# Replacements in a nanobody against a Haloferax TfoX N-terminal domain-containing protein

The target was a TfoX N-terminal domain-containing protein from Haloferax, possibly a single domain of it.

Target sequence: MSNVRGPNGNDGVSEESRATVETLAAAVWREAASWPAVERTALFGCPSFRANGTLFAVVSEQGLSLTSLSAESRAAVAKRHRVLPFEANGRIVGSWATVDIEPSRITELSDALRASYETACGRKREQ

Starting nanobody, numbered sequentially rather than by an antibody scheme: QVQLQESGGGLVQAGGSLRLSCTTSGFTGSRYSLSWFRQAPGEEREFVGAIQLSNGNTYYADSVKGRFTISRDNAKNTFYLQMNSLKTEDTAVYYCAAKEFDLRTQEATTYWGQGTQVTVSS

All structures and binding effects here were computed, and experiments would be needed to confirm them.

## Tyr32Gly + Gln52Glu

The binder's Tyr32, in CDR1, had no consistent target contact, while Gln52, in CDR2, only grazed target Ser34, Trp35 and Pro36. The mutant with glycine and glutamate at these positions was strongly favored by the calculation and became the baseline.

Gly32 brushed target Ser34, and Glu52 formed a salt bridge with target Arg114. Elsewhere, binder Glu44 gained packing against target Arg125, and binder Arg31 lost its hydrogen bond to target Ser34. The new charge pair was a plausible source of the gain, although this mutant could not separate the two replacements.

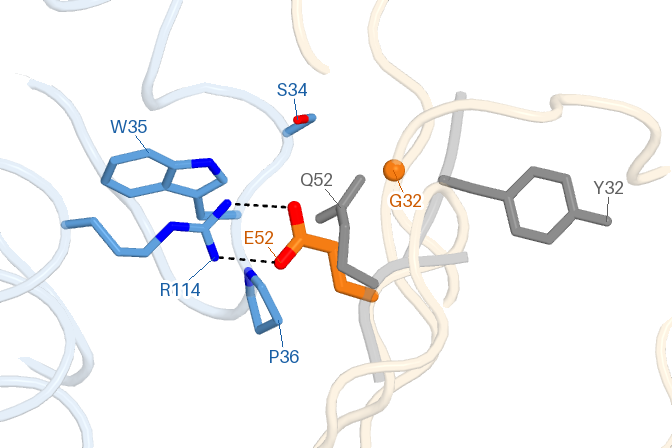
Gln52Glu and Tyr32Gly, with old side chains in gray, new ones in orange, and target Ser34, Trp35, Pro36 and Arg114 in blue. Each close-up shows one of several predicted models, with close polar atoms joined by dashes; the text counts only contacts that most of the models share.

## Ser33Ile

Ser33, in the binder's CDR1, rested against target Pro36. With isoleucine there, predicted binding was far weaker, and the model could not place the binder reliably. A bulky, branched side chain probably did not fit the space beside the proline ring.

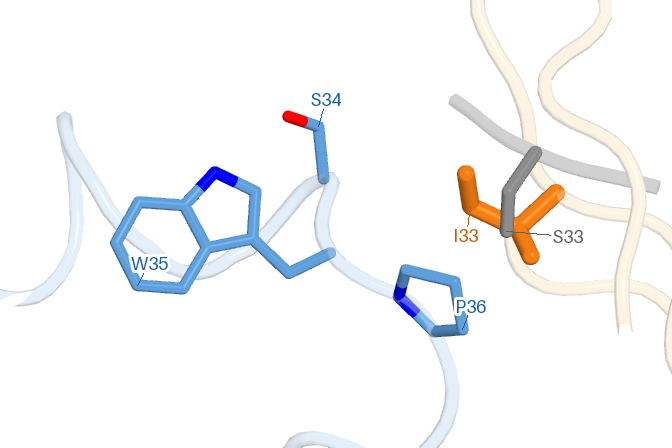
Ser33Ile beside target Ser34, Trp35 and Pro36.

## Gly32Leu + Gln106Trp

Binder Gly32 lightly touched target Ser34, while Gln106, in CDR3, made a backbone hydrogen bond to target Trp29 and lay against target Arg30. Introducing leucine and tryptophan made the nanobody much less likely to bind, by the model.

Trp106 kept both contacts, and Leu32 had no lasting partner. Binder Arg31 gained packing against target Ser34, while binder Glu44 lost its packing against target Arg125. These modest shifts did not explain so large a setback, and neither replacement could be blamed alone.

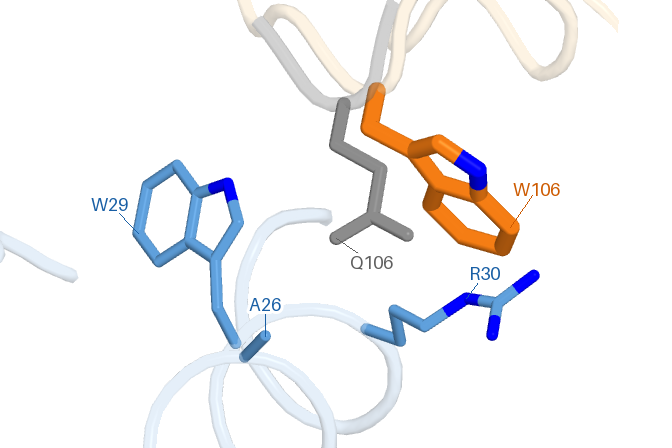
Gln106Trp near target Ala26, Trp29 and Arg30.

## Glu52Gln + Ala108Ser

Binder Glu52, the partner of target Arg114, reverted to glutamine, and Ala108, a CDR3 residue lying against target Trp29, became serine. The calculation disfavored this pair.

Gln52 only skimmed target Ser34, Trp35 and Arg114, and Ser108 made no persistent contact. Binder Gln106 picked up packing against target Trp29, while binder Glu44 lost its packing against target Arg125. Glutamine has nearly the shape of glutamate but no charge, so the missing salt bridge probably mattered, as might the loss of alanine's small nonpolar contact.

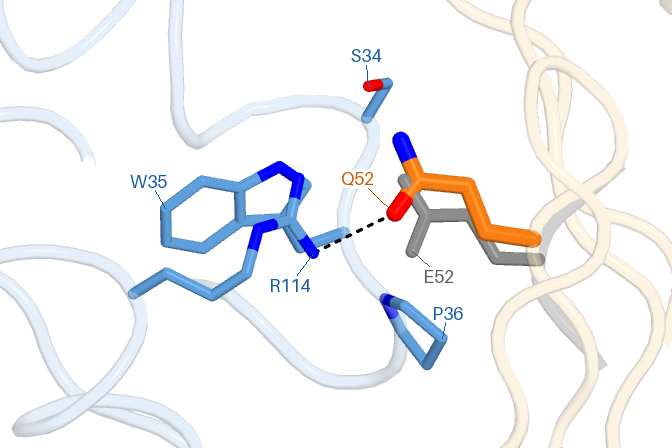
Glu52Gln with target Ser34, Trp35, Pro36 and Arg114.

## Glu52Ala

This mutant changed only binder Glu52, trimming the side chain that paired with target Arg114 to a methyl group. Predicted binding was weaker. Ala52 had no stable target contact, and with no second replacement involved, the result supported the idea that the acidic side chain was useful in itself.

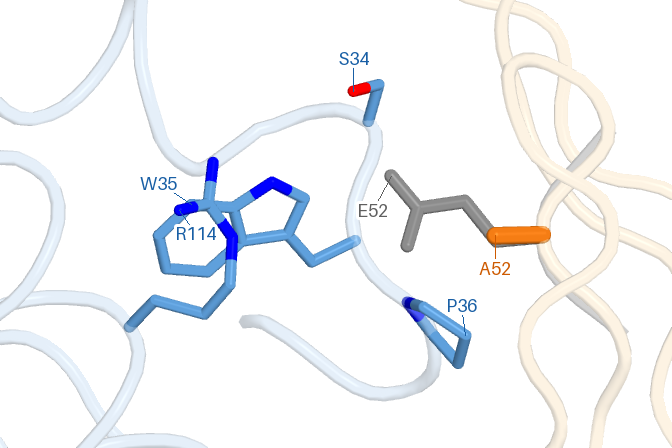
Glu52Ala with target Ser34, Trp35, Pro36 and Arg114.

## Ser33Lys

Lysine replaced the binder's Ser33, the small residue against target Pro36. The mutant was heavily disfavored by the calculation, and no dependable bound arrangement emerged. Flexible, charged lysine had fared like nonpolar isoleucine, which suggested that size was their shared problem.

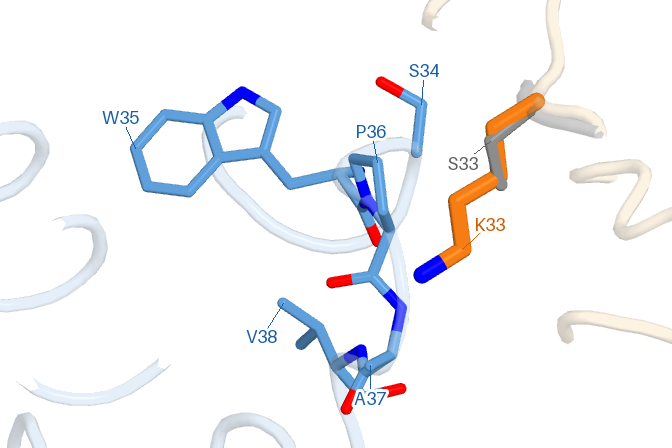
Ser33Lys, laid onto the earlier design's pose, with target Ser34, Trp35, Pro36, Ala37 and Val38.

## Gly32Val

Binder Gly32, in faint contact with target Ser34, became valine. Predicted binding was essentially unchanged, so the baseline kept glycine.

Val32 did not engage the target consistently, but its neighbors adjusted. Binder Arg31 hydrogen-bonded to the backbone of target Arg30 and leaned on target Ser34, whose backbone also bonded to binder Ser33. Binder Glu44 lost its packing against target Arg125. These changes may have balanced out, and glycine did not appear essential.

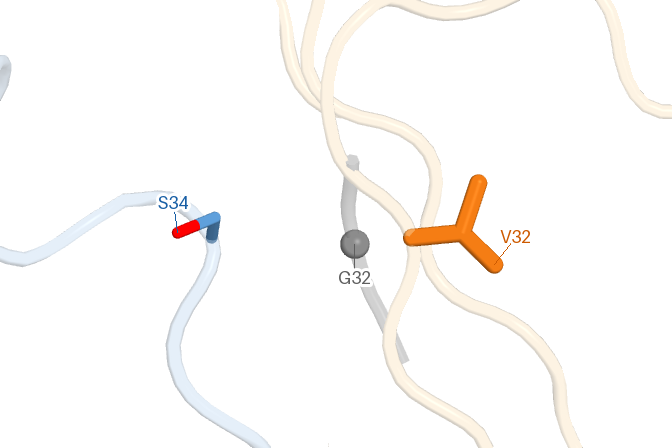
Gly32Val next to target Ser34.

## Tyr59Phe

Tyr59, in the binder's CDR2, lay against target Pro36, Tyr117 and Glu118 and hydrogen-bonded to target Arg114. Phenylalanine, which lacks only the hydroxyl, gave stronger predicted binding and was carried into the baseline.

The ring still met target Tyr117 and Glu118 and now reached Cys121, while the Pro36 contact and the hydrogen bond disappeared. One possibility was that removing the hydroxyl left target Arg114 freer to pair with binder Glu52. An interface hydrogen bond need not be a net gain, because both partners give up bonds to water to form it.

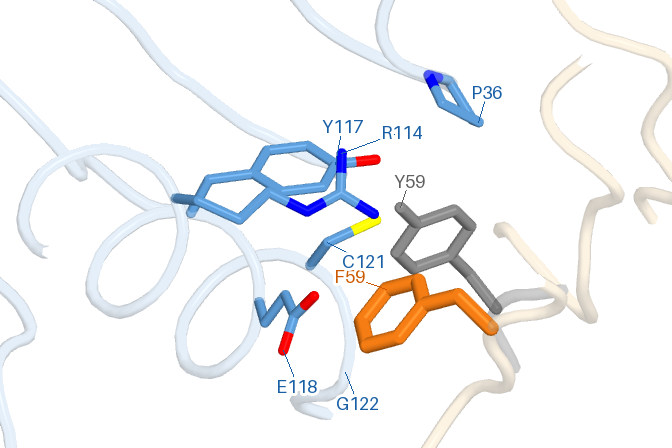
Tyr59Phe among target Pro36, Arg114, Tyr117, Glu118, Cys121 and Gly122.

## Gly32Met + Glu52Asp

Methionine replaced binder Gly32, which grazed target Ser34, and aspartate replaced binder Glu52, which paired with target Arg114. By the model, this mutant was about as likely to bind as the baseline, and it was not kept.

Asp52 preserved the salt bridge, while Met32 found no regular partner. Binder Ser33 gained a hydrogen bond to the backbone of target Ser34, binder Ser35 settled against target Pro36, and binder Phe47 lost its backbone hydrogen bond to target Asn52. At binder position 52, charge seemed to matter more than exact length.

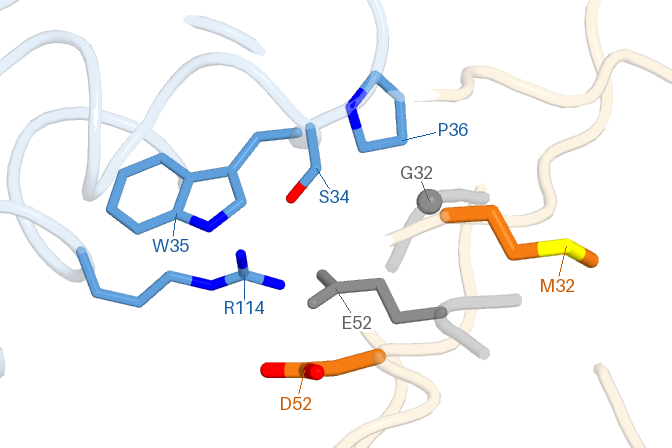
Glu52Asp and Gly32Met with target Ser34, Trp35, Pro36 and Arg114.

## Ala108Pro

The binder's Ala108, which sat against target Trp29, was changed to proline. The calculation had no clear preference, and alanine stayed. Pro108 retained that contact and added one with target Ala33. Either compact nonpolar residue apparently suited the tryptophan surface, with no evident benefit from the extra contact.

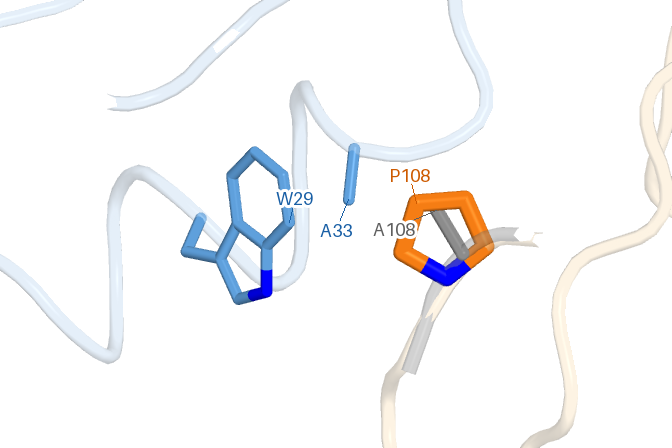
Ala108Pro beside target Trp29 and Ala33.

## Lys99His + Gln106Thr

In CDR3, binder Lys99 hydrogen-bonded to the backbone of target Ala33, Trp35 and Val38 and lay along target Ser34. Binder Gln106 contacted target Trp29 and Arg30. Exchanging them for histidine and threonine weakened predicted binding.

His99 rested on target Pro36 without those hydrogen bonds, and Thr106 scarcely reached target Trp29. Lysine's long chain ends in an ammonium group that can serve several backbone carbonyls at once, which the shorter histidine cannot readily match. Losing that network was a likely cause, though threonine may have contributed.

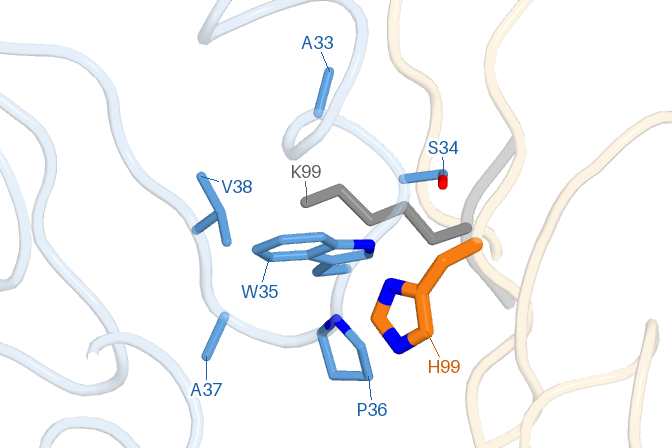
Lys99His beside the target stretch from Ala33 to Val38.

## Ser33Gly + Ser35Met

Two serines in the binder's CDR1 faced target Pro36, Ser33 closely and Ser35 only marginally. With glycine at 33 and methionine at 35, the nanobody was less likely to bind, by the model.

Met35 pressed against target Pro36, but Gly33 only brushed it and target Ser34. Binder Phe47 lost its packing with target Pro36 and its backbone hydrogen bond to target Asn52, and binder Gln106 came away from target Arg30. Redistributing bulk around the proline may have disturbed the neighboring fit.

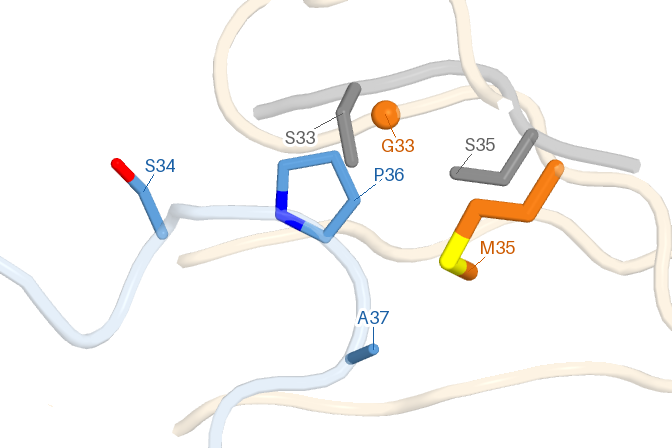
Ser33Gly and Ser35Met with target Ser34, Pro36 and Ala37.

## Phe59Pro

Proline replaced binder Phe59, whose ring lay against target Tyr117, Glu118 and Cys121. This mutant was favored by the calculation and became the baseline.

Pro59 made only glancing contact with target Pro36 and Arg114, so its contacts did not explain the gain. Proline restricts the backbone and might have steadied a useful CDR2 shape. Like phenylalanine, it also lacked a hydroxyl that could compete for target Arg114.

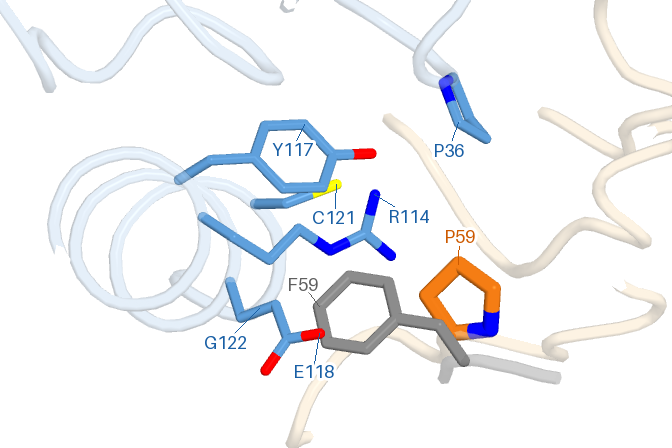
Phe59Pro among target Pro36, Arg114, Tyr117, Glu118, Cys121 and Gly122.

## Glu52Ser

In this baseline, binder Glu52 lay against target Pro36 as well as pairing with target Arg114. Predicted binding was much weaker when serine took its place.

Ser52 held neither contact. Binder Pro59 gained packing against target Tyr117, but binder Glu46 lost its packing against target Arg125, and binder Phe47 lost its backbone hydrogen bond to target Asn52. Serine was presumably too short, and without the charge, to engage the arginine. The penalty exceeded that for alanine, although the baselines differed.

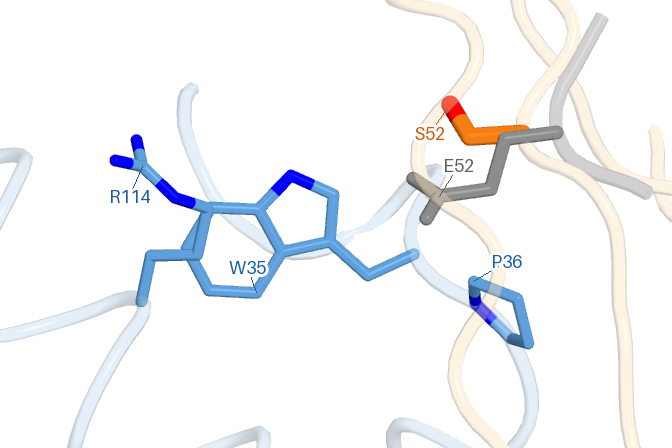
Glu52Ser with target Trp35, Pro36 and Arg114.

## Phe101Leu + Thr105Gln

Binder Phe101, in CDR3, covered target Ala33 and Ser34, whereas nearby Thr105 had no sustained target contact. Replacing them with leucine and glutamine was disfavored by the calculation.

Leu101 only grazed the same two target residues, Gln105 remained unengaged, and binder Ala108 lost its contact with target Trp29. The broad aromatic ring probably fitted this surface better than leucine, although its effect was not tested alone.

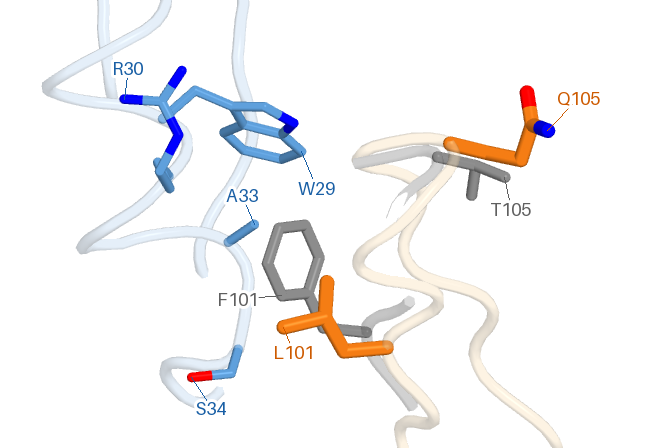
Phe101Leu and Thr105Gln with target Trp29, Arg30, Ala33 and Ser34.

## Gln106Leu

Leucine replaced binder Gln106, which made a backbone hydrogen bond to target Trp29 and leaned on target Arg30. Predicted binding stayed about the same, and glutamine was retained.

Leu106 kept both contacts, and binder Leu103 also came against target Arg30. A backbone hydrogen bond does not require a particular side chain, and either residue can lie along arginine's hydrocarbon stem, which probably explained the tolerance.

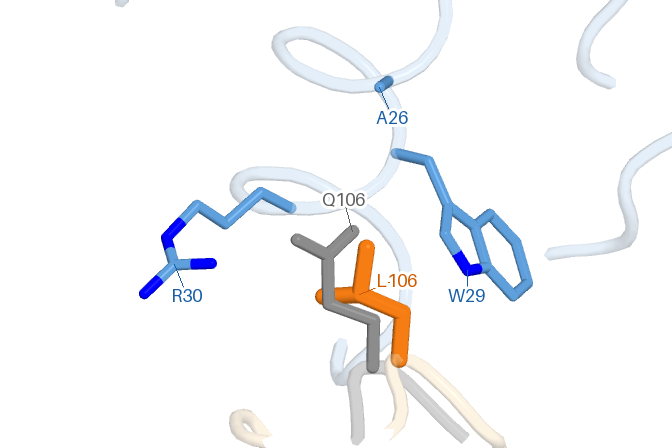
Gln106Leu near target Ala26, Trp29 and Arg30.

## The resulting design and the target's preferences

The best design carried Tyr32Gly + Gln52Glu + Tyr59Pro. Its predicted binding was far stronger than that of the starting nanobody, and its interface was modelled with confidence.

Final sequence: QVQLQESGGGLVQAGGSLRLSCTTSGFTGSRGSLSWFRQAPGEEREFVGAIELSNGNTPYADSVKGRFTISRDNAKNTFYLQMNSLKTEDTAVYYCAAKEFDLRTQEATTYWGQGTQVTVSS

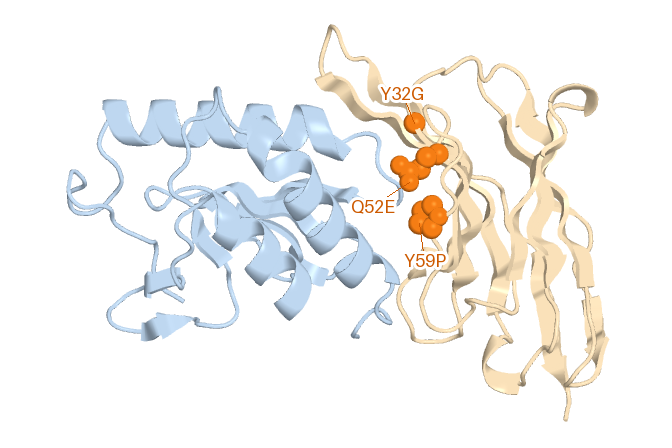
The whole final complex, with the target in pale blue, the binder in pale orange and the side chains that differ from the start as orange spheres.

The predictions favored a binder that fitted closely around target Pro36, using Ser33, Phe47, Ala50 and Glu52. The clearest preferences were for a small residue at binder position 33, where serine was retained, and an acidic one at 52, where glutamate or aspartate paired with target Arg114.

In CDR3, the predictions favored lysine at 99 for bonding to the target backbone, an aromatic ring at 101 over target Ala33 and Ser34, and a compact nonpolar residue at 108 against target Trp29. These inferences rested largely on paired replacements. Position 106 accepted glutamine or leucine, and 32 accepted glycine or valine. At 59, proline was preferred to phenylalanine, and phenylalanine to tyrosine.

The binder's framework also carried part of the modelled interface, though it was never varied. Glu44 and Glu46 formed salt bridges with target Arg125 and Lys124, respectively, Phe37 and Phe47 lay against target Ala37, and Asp62 bonded backbone to backbone with target Gly122.

The calculations argued most clearly against bulk at binder position 33 and against removing the negative charge at 52. They also suggested caution in sacrificing the Lys99 hydrogen bonds or the Phe101 ring, and gave no support to the combinations Gly32Leu + Gln106Trp and Ser33Gly + Ser35Met.